# Tuning an antibody against a Paenibacillus carrier domain

The antibody Fv covers a mostly helical surface of a carrier domain-containing protein from Paenibacillus. Two helical stretches and a neighbouring loop present hydrophobic patches among charged and polar side chains.

Target: MNREEIERKVTAIVAQLLGTPDVERSVRLLGPQGVLDSVTVVRLIVWLEQEFQTTFDEEDLLIESLSSVDHIVRFIEERVSLPHGADSGRNN

Starting antibody: VH: EVKLVESGGGLVKPGGSLKLSCTASGITLSDNEISWVRQIPEKRLEWVASILTADVTYYPDSVKGRFTISRDNVRNILYLQMSSLRSEDTALYYCARLGSEDYWGQGTLVTVSS VL: DIVMTQAAFSNPVTLGTSASISCRSTKSLLVGEGNAALYWYLQKPGQSPQLLIYQFSNRFSGVPDRFSSSGSGTDFTLRISRVEAEDVGVYYCAQDFTPLWTFGGGTKLEIK

This is the structural model for those sequences.
Amino acid sequence: MNREEIERKVTAIVAQLLGTPDVERSVRLLGPQGVLDSVTVVRLIVWLEQEFQTTFDEEDLLIESLSSVDHIVRFIEERVSLPHGADSGRNN
Amino acid sequence: EVKLVESGGGLVKPGGSLKLSCTASGITLSDNEISWVRQIPEKRLEWVASILTADVTYYPDSVKGRFTISRDNVRNILYLQMSSLRSEDTALYYCARLGSEDYWGQGTLVTVSS
Amino acid sequence: DIVMTQAAFSNPVTLGTSASISCRSTKSLLVGEGNAALYWYLQKPGQSPQLLIYQFSNRFSGVPDRFSSSGSGTDFTLRISRVEAEDVGVYYCAQDFTPLWTFGGGTKLEIK
């Protein structure tokens, strides 16, 4: 899954949970000044975990990794696109 | 006033294909999550597809790989392309906006029978 | 997949009394304090489904306050006080805890 596809999916999930079709990539989502309330943050995490088949631990939630669409995309890209057996393990 | 109208249902043989349409007015499909939900008469509702903004799609395992949800944002029409149809796919198919909104069409009947 | 389970029939009720409809999920639907990704729909005879309750306990616009929802993370109850003849139909619970929606099998409300 390339960065463009990750970006499209993350943006769509955030837009759905915010109830708006337009989401600025740099808008702060989490934290005291974030636009998401605590309920929506939990839903965001669950939907991202389902979409990308990954998990977020407590340290991930404390870091800036989920603070905006841009940060989420980078975080997911690092976990999904790392050059290991994920995409080619069966073929080697 | 939001209105969703399904069409394209009919009789089809097992293994066949059918494309359903949902014409929308009063709601912009490109701005909304829209879904297909089916119902076997006197039986439960079953969600079968959703499309979010930017054409991100979801399917249950029961139809994944056989059904494709899509939309034409210019004409404001939602589609469900169904292939490899089975008798179990026989149902009334609704176009719906689920969740915190409440818009449903009247449904279009698909019958898969030899 | 999150499975939603309902009994097919409610206990029959007399008009003007209370009814309760139960729903259980195989996974907690909690999304925060006092909230869950749970929905209630009513399908009246010959009609499309209609939304009653969204996101656990919020009544949808136009839904009378005699409808209420309560529960825990996996056990939910729709309560209908002062049941009226127009409440006849099948009640479905549903969830969007993940983007993969599932519906319960529906509970038919029966009037004595």

All structures and binding outcomes here are computed, not measured. Numbering is sequential along each chain and follows no antibody scheme. Each candidate adds a mutation to the incumbent, the best design so far, and only improvements are carried forward.

## 1. Heavy-chain Leu52 to tryptophan

Tryptophan goes in place of heavy-chain Leu52, which rests against target Ala12 and Gln16 from CDR-H2. Swapped into the starting design, it boosts predicted binding and is kept.

The indole retains both contacts and reaches target Ile13 and Trp47. Broader hydrophobic packing probably outweighs the lost hydrogen bond between heavy-chain Glu33 and target Gln16.

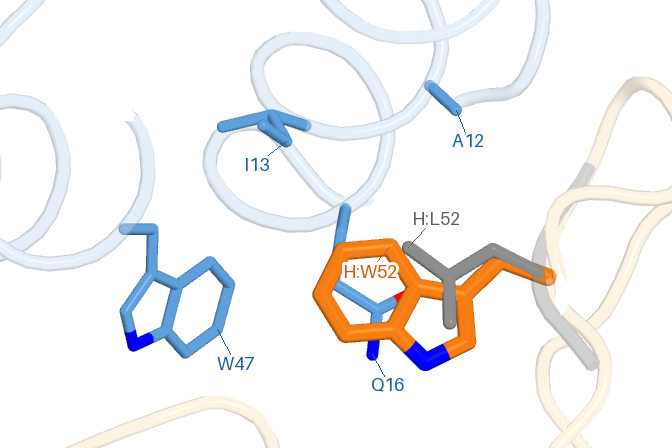
Tryptophan (orange) in place of heavy-chain Leu52 (gray), with target Ala12, Ile13, Gln16 and Trp47 (blue). Each close-up shows one of several predicted models, with close polar atoms joined by dashes; the text follows the consensus of the predictions, so the two can differ.

## 2. Light-chain Val31 to tryptophan

This candidate has tryptophan in place of light-chain Val31, a CDR-L1 residue touching target Val39 and Arg43. Versus the incumbent, it is predicted to bind worse.

The ring keeps Arg43 but loses Val39, suggesting that a broad, flat group fits this patch poorly.

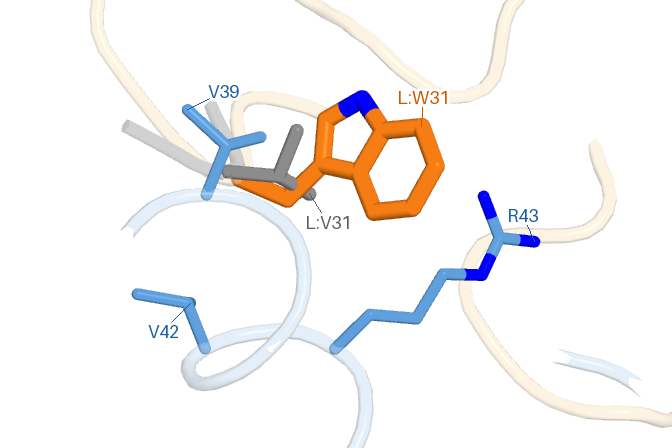
Tryptophan replacing light-chain Val31, with target Val39, Val42 and Arg43.

## 3. Heavy-chain Asp55 to phenylalanine

Phenylalanine goes in place of heavy-chain Asp55, which makes a backbone hydrogen bond with target Arg8 from CDR-H2. The mutation compromises predicted affinity.

Phenylalanine finds no lasting partner, and heavy-chain Asp31 leaves target Pro21. Aspartate may help position the loop near the positive arginine.

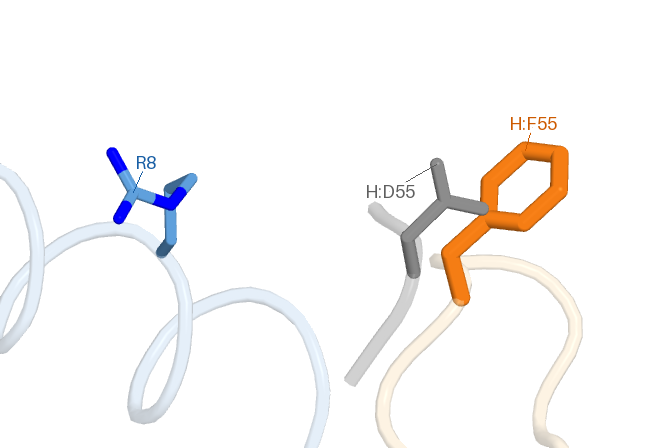
Phenylalanine replacing heavy-chain Asp55, with target Arg8.

## 4. Heavy-chain Asp55 to serine

Next comes serine in place of the same heavy-chain Asp55, partner to target Arg8. All told, the variant is expected to bind more weakly.

The same contacts disappear as with phenylalanine, which points to the missing aspartate, more than to bulk, as the cause.

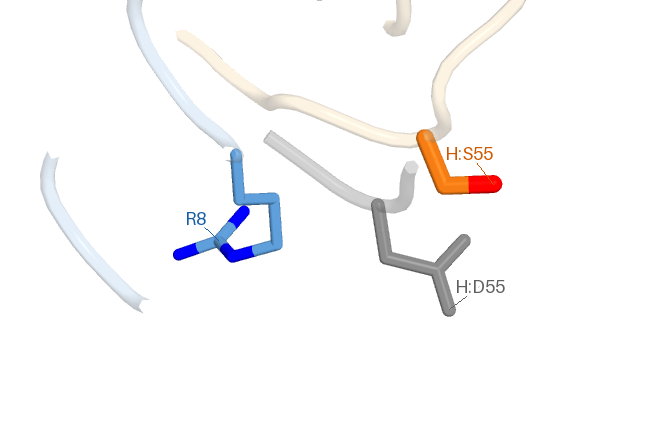
Serine replacing heavy-chain Asp55, with target Arg8.

## 5. Heavy-chain Tyr58 to glutamate

Glutamate goes in place of heavy-chain Tyr58, a CDR-H2 residue that touches and hydrogen-bonds to target Glu51. The computed consequence is that binding worsens.

Two negative charges now sit close together, so repulsion probably replaces a favorable pairing.

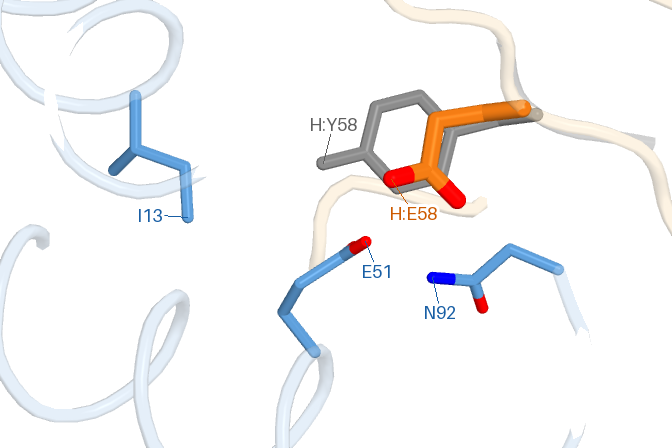
Glutamate replacing heavy-chain Tyr58, with target Ile13 and Glu51.

## 6. Heavy-chain Glu33 to methionine

In CDR-H1, methionine stands in place of heavy-chain Glu33, which lies against target Gln16. What this produces in the model is essentially unaltered binding.

Methionine touches Gln16 too, so the charge seems dispensable. The incumbent keeps glutamate.

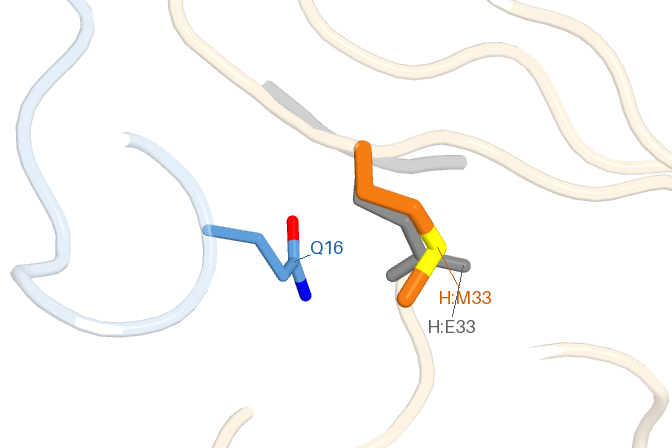
Methionine replacing heavy-chain Glu33, with target Gln16.

## 7. Light-chain Asp96 to glycine

Glycine goes in place of light-chain Asp96, the CDR-L3 residue holding target Arg43 through a salt bridge and a backbone hydrogen bond. Swapped into the incumbent, it severely impairs predicted binding.

No reliable bound arrangement emerges. Glycine removes the charge and may also loosen the loop.

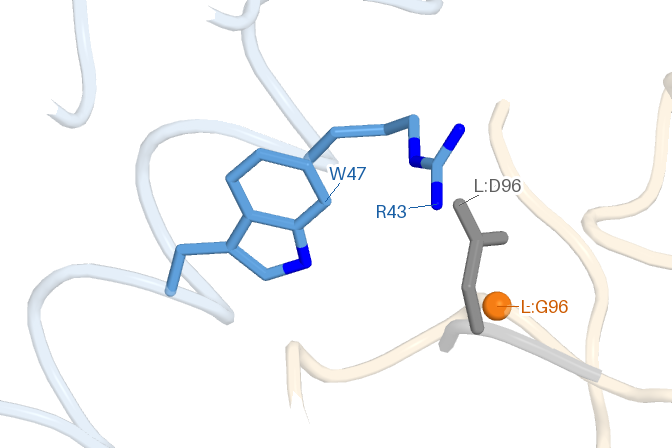
Glycine replacing light-chain Asp96, overlaid on the incumbent's pose, with target Arg43 and Trp47.

## 8. Light-chain Pro99 to valine

Also in CDR-L3, valine goes in place of light-chain Pro99, which sits against target Trp47. Versus the incumbent, this candidate is predicted to bind far worse.

Its placement on the target is uncertain. Valine is also hydrophobic, so proline's ring shape and backbone restraint may be what matters.

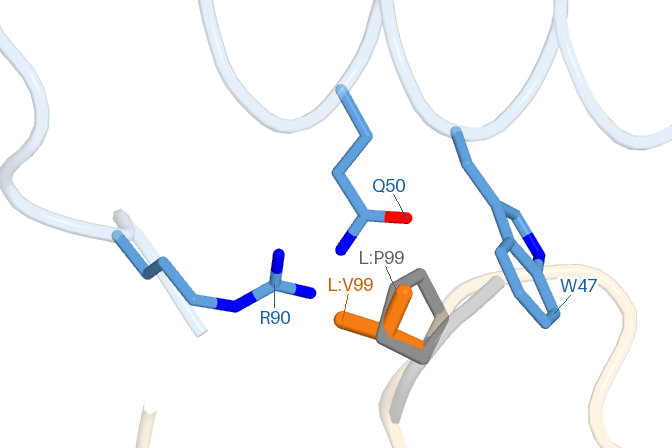
Valine replacing light-chain Pro99, with target Trp47 and Gln50.

## 9. Light-chain Val31 to leucine

Leucine goes in place of light-chain Val31, which contacts target Val39 and Arg43. The mutation boosts predicted affinity and joins the incumbent.

Leucine keeps both contacts, while hydrogen bonds form from light-chain Tyr39 to target Arg43 and from heavy-chain Glu33 to target Gln16. The slightly longer branched side chain may seat the interface better.

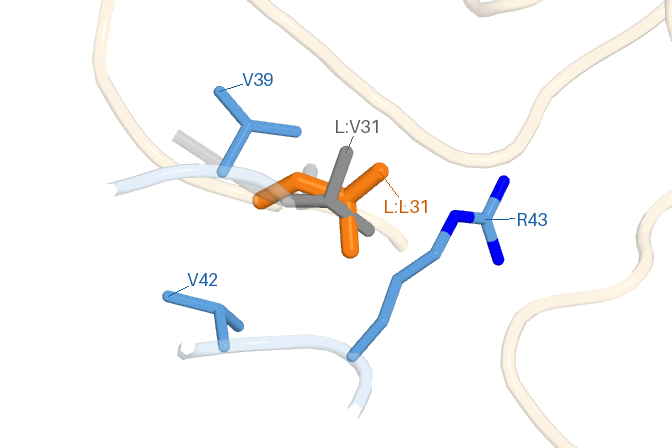
Leucine replacing light-chain Val31, with target Val39, Val42 and Arg43.

## 10. Light-chain Phe97 to leucine

Here leucine is in place of light-chain Phe97, which covers target Val46 and makes a backbone hydrogen bond with target Trp47. All told, the modelled variant binds more weakly.

Both interactions survive, though light-chain Pro99 loses target Gln50. The aromatic ring may support CDR-L3 better.

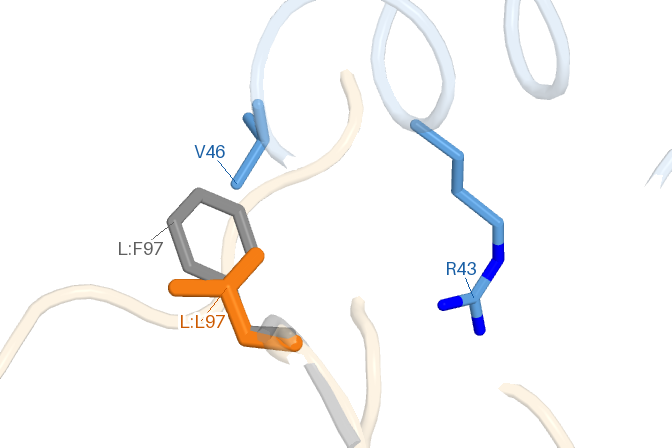
Leucine replacing light-chain Phe97, with target Arg43 and Val46.

## 11. Heavy-chain Thr57 to glutamine

Glutamine goes in place of heavy-chain Thr57, a CDR-H2 residue with no persistent target contact. As for the consequence, predicted binding holds.

Glutamine finds no partner either, and threonine stays.

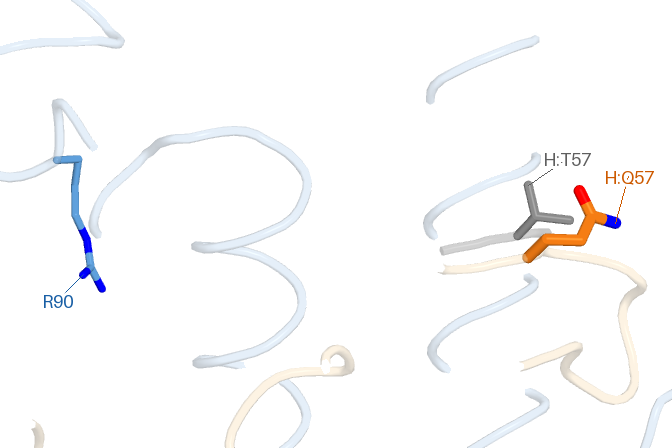
Glutamine replacing heavy-chain Thr57, with target Arg90.

## 12. Light-chain Pro99 to leucine

Leucine goes in place of light-chain Pro99, now touching target Trp47 and Gln50. What it produces is much weaker predicted binding.

Leucine contacts target Arg43 instead, and light-chain Phe97 loses its backbone hydrogen bond with Trp47. This again suggests that proline shapes the loop.

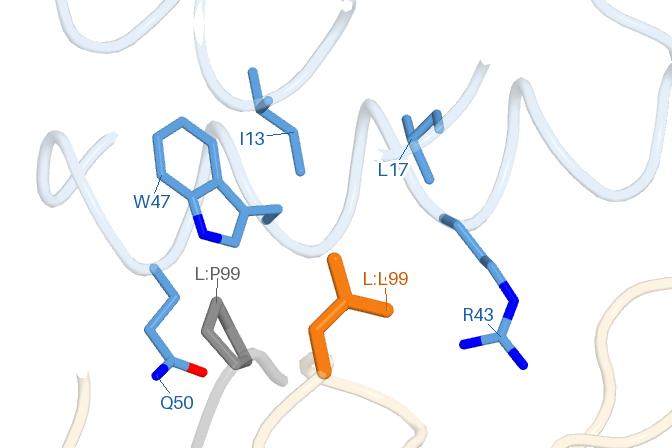
Leucine replacing light-chain Pro99, with target Arg43, Trp47 and Gln50.

## 13. Heavy-chain Thr57 to valine

Valine stands in place of heavy-chain Thr57, which does not steadily engage the target. Swapped into the incumbent, it leaves computed binding about the same and is not kept.

Valine also stays unengaged, so this position probably contributes little.

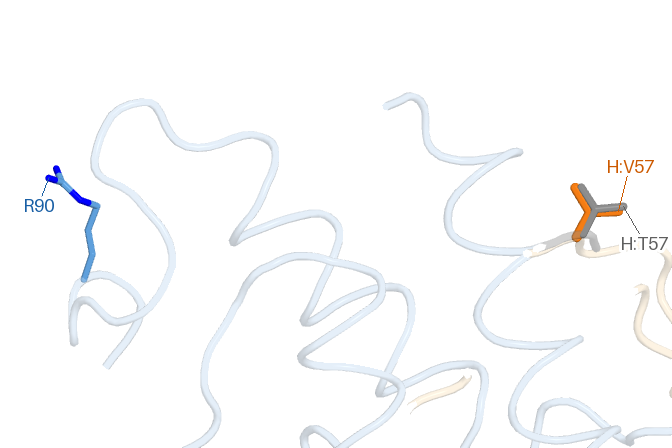
Valine replacing heavy-chain Thr57, with target Arg90.

## 14. Light-chain Asn35 to leucine

In CDR-L1, leucine goes in place of light-chain Asn35, which leans on target Val39. Versus the incumbent, it is expected to bind about equally well.

The contact persists, and greater hydrophobicity apparently adds little. Asparagine stays.

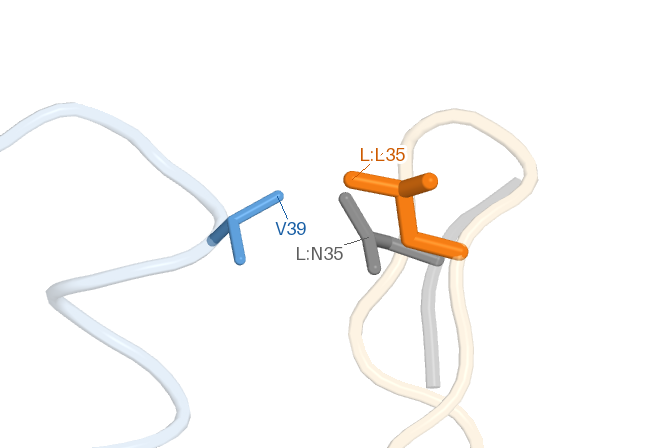
Leucine replacing light-chain Asn35, with target Val39.

## 15. Light-chain Leu31 to methionine

Methionine goes in place of light-chain Leu31, which lies against target Val39 and Arg43. The mutation badly compromises predicted affinity.

Methionine keeps both partners, so its own contacts do not explain the drop. It may disturb CDR-L3, where light-chain Asp96 loses its backbone hydrogen bond with Arg43 and light-chain Thr98 leaves target Gln50.

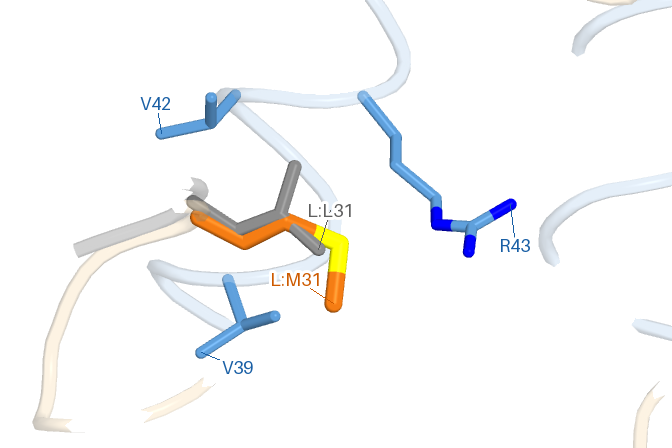
Methionine replacing light-chain Leu31, with target Val39, Val42 and Arg43.

## 16. Light-chain Leu31 to tyrosine

This candidate puts tyrosine in place of light-chain Leu31, beside target Val39 and Arg43. All told, it is predicted to bind more weakly.

Tyrosine adds contact with target Val42, but light-chain Tyr39 loses its hydrogen bond to Arg43. The ring's extra reach may cost its neighbours their fit.

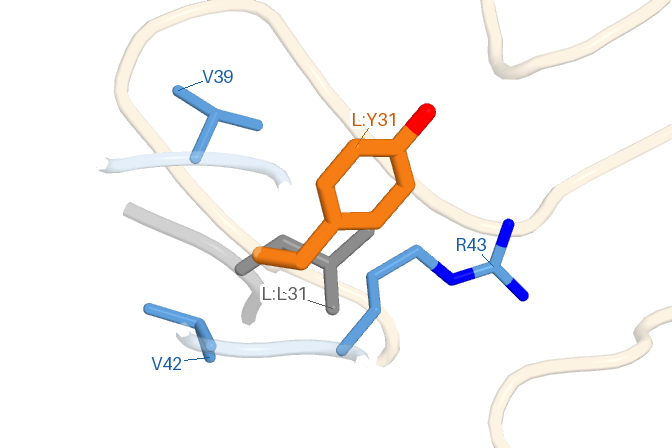
Tyrosine replacing light-chain Leu31, with target Val39, Val42 and Arg43.

## 17. Light-chain Leu31 to histidine

Histidine goes in place of light-chain Leu31, on the same target patch of Val39 and Arg43. The modelled consequence is that binding worsens sharply.

There is no trustworthy pose to inspect, but a polar ring plausibly suits neither valine nor arginine's hydrocarbon stem.

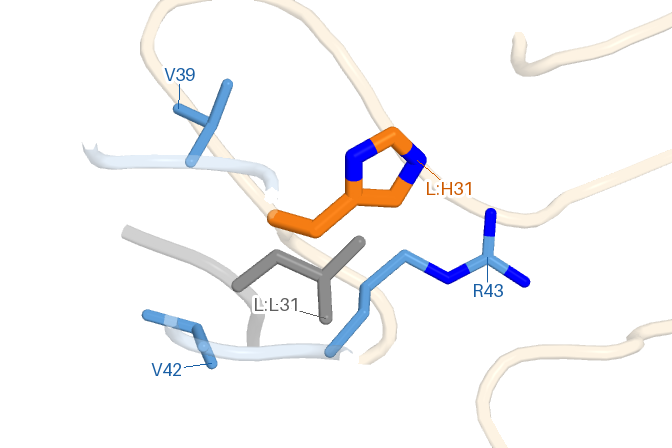
Histidine replacing light-chain Leu31, with target Val39, Val42 and Arg43.

## 18. Heavy-chain Ala54 to tyrosine

Tyrosine goes in place of heavy-chain Ala54, a CDR-H2 residue currently without a stable target contact. What it produces is tighter predicted binding, and it is kept.

Tyrosine lies across target Thr11 and Ala12, makes a backbone hydrogen bond with target Arg8 and hydrogen-bonds to the backbone of target Pro21. It probably helps by bridging helix and loop, a span beyond alanine's reach.

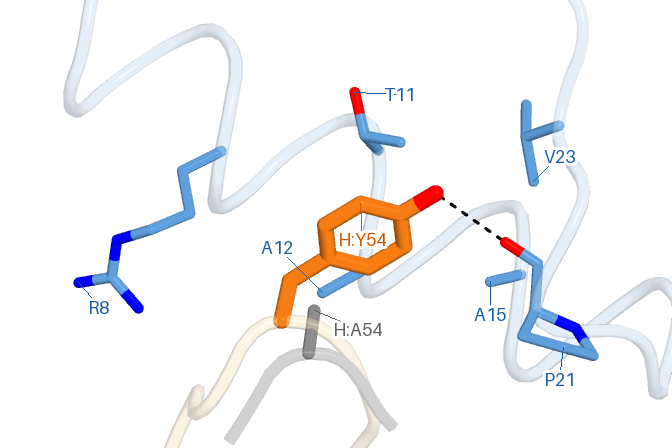
Tyrosine replacing heavy-chain Ala54, with target Arg8, Thr11, Ala12 and Pro21.

## What this target wants

The best design carries heavy-chain Trp52 and Tyr54 with light-chain Leu31. Its interface is confidently modelled, and it is predicted to bind far better than the start.

Final antibody: VH: EVKLVESGGGLVKPGGSLKLSCTASGITLSDNEISWVRQIPEKRLEWVASIWTYDVTYYPDSVKGRFTISRDNVRNILYLQMSSLRSEDTALYYCARLGSEDYWGQGTLVTVSS VL: DIVMTQAAFSNPVTLGTSASISCRSTKSLLLGEGNAALYWYLQKPGQSPQLLIYQFSNRFSGVPDRFSSSGSGTDFTLRISRVEAEDVGVYYCAQDFTPLWTFGGGTKLEIK

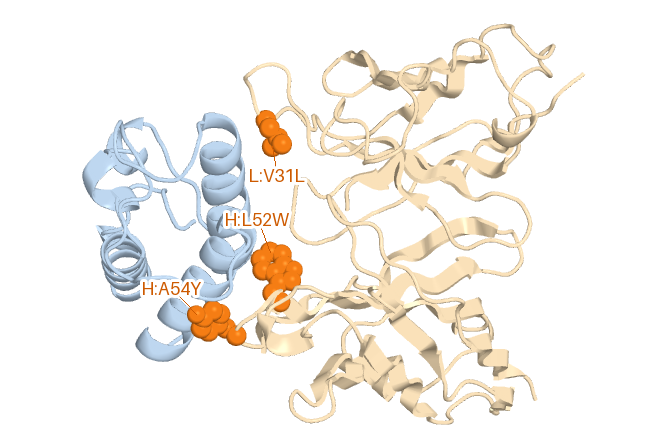
The final complex, with the target pale blue, the antibody pale orange and the mutated side chains as orange spheres.

On the heavy chain, the predictions favor large aromatics at two CDR-H2 positions: Trp52 against target Ile13, Gln16 and Trp47, and Tyr54 between the target's helix and loop. They also favor keeping Asp55 near target Arg8 and Tyr58 as a hydrogen-bond partner for target Glu51.

On the light chain, they favor a branched aliphatic residue at 31, with leucine the best tried, against target Val39 and Arg43. CDR-L3 does best with acidic Asp96 for target Arg43, aromatic Phe97 for target Val46 and rigid Pro99 for target Trp47.

Heavy-chain 33 and 57 and light-chain 35 tolerate the mutations tried, without gain. The predictions argue against an acid beside target Glu51, rings or methionine at light-chain 31, and the loss of light-chain Asp96 or Pro99.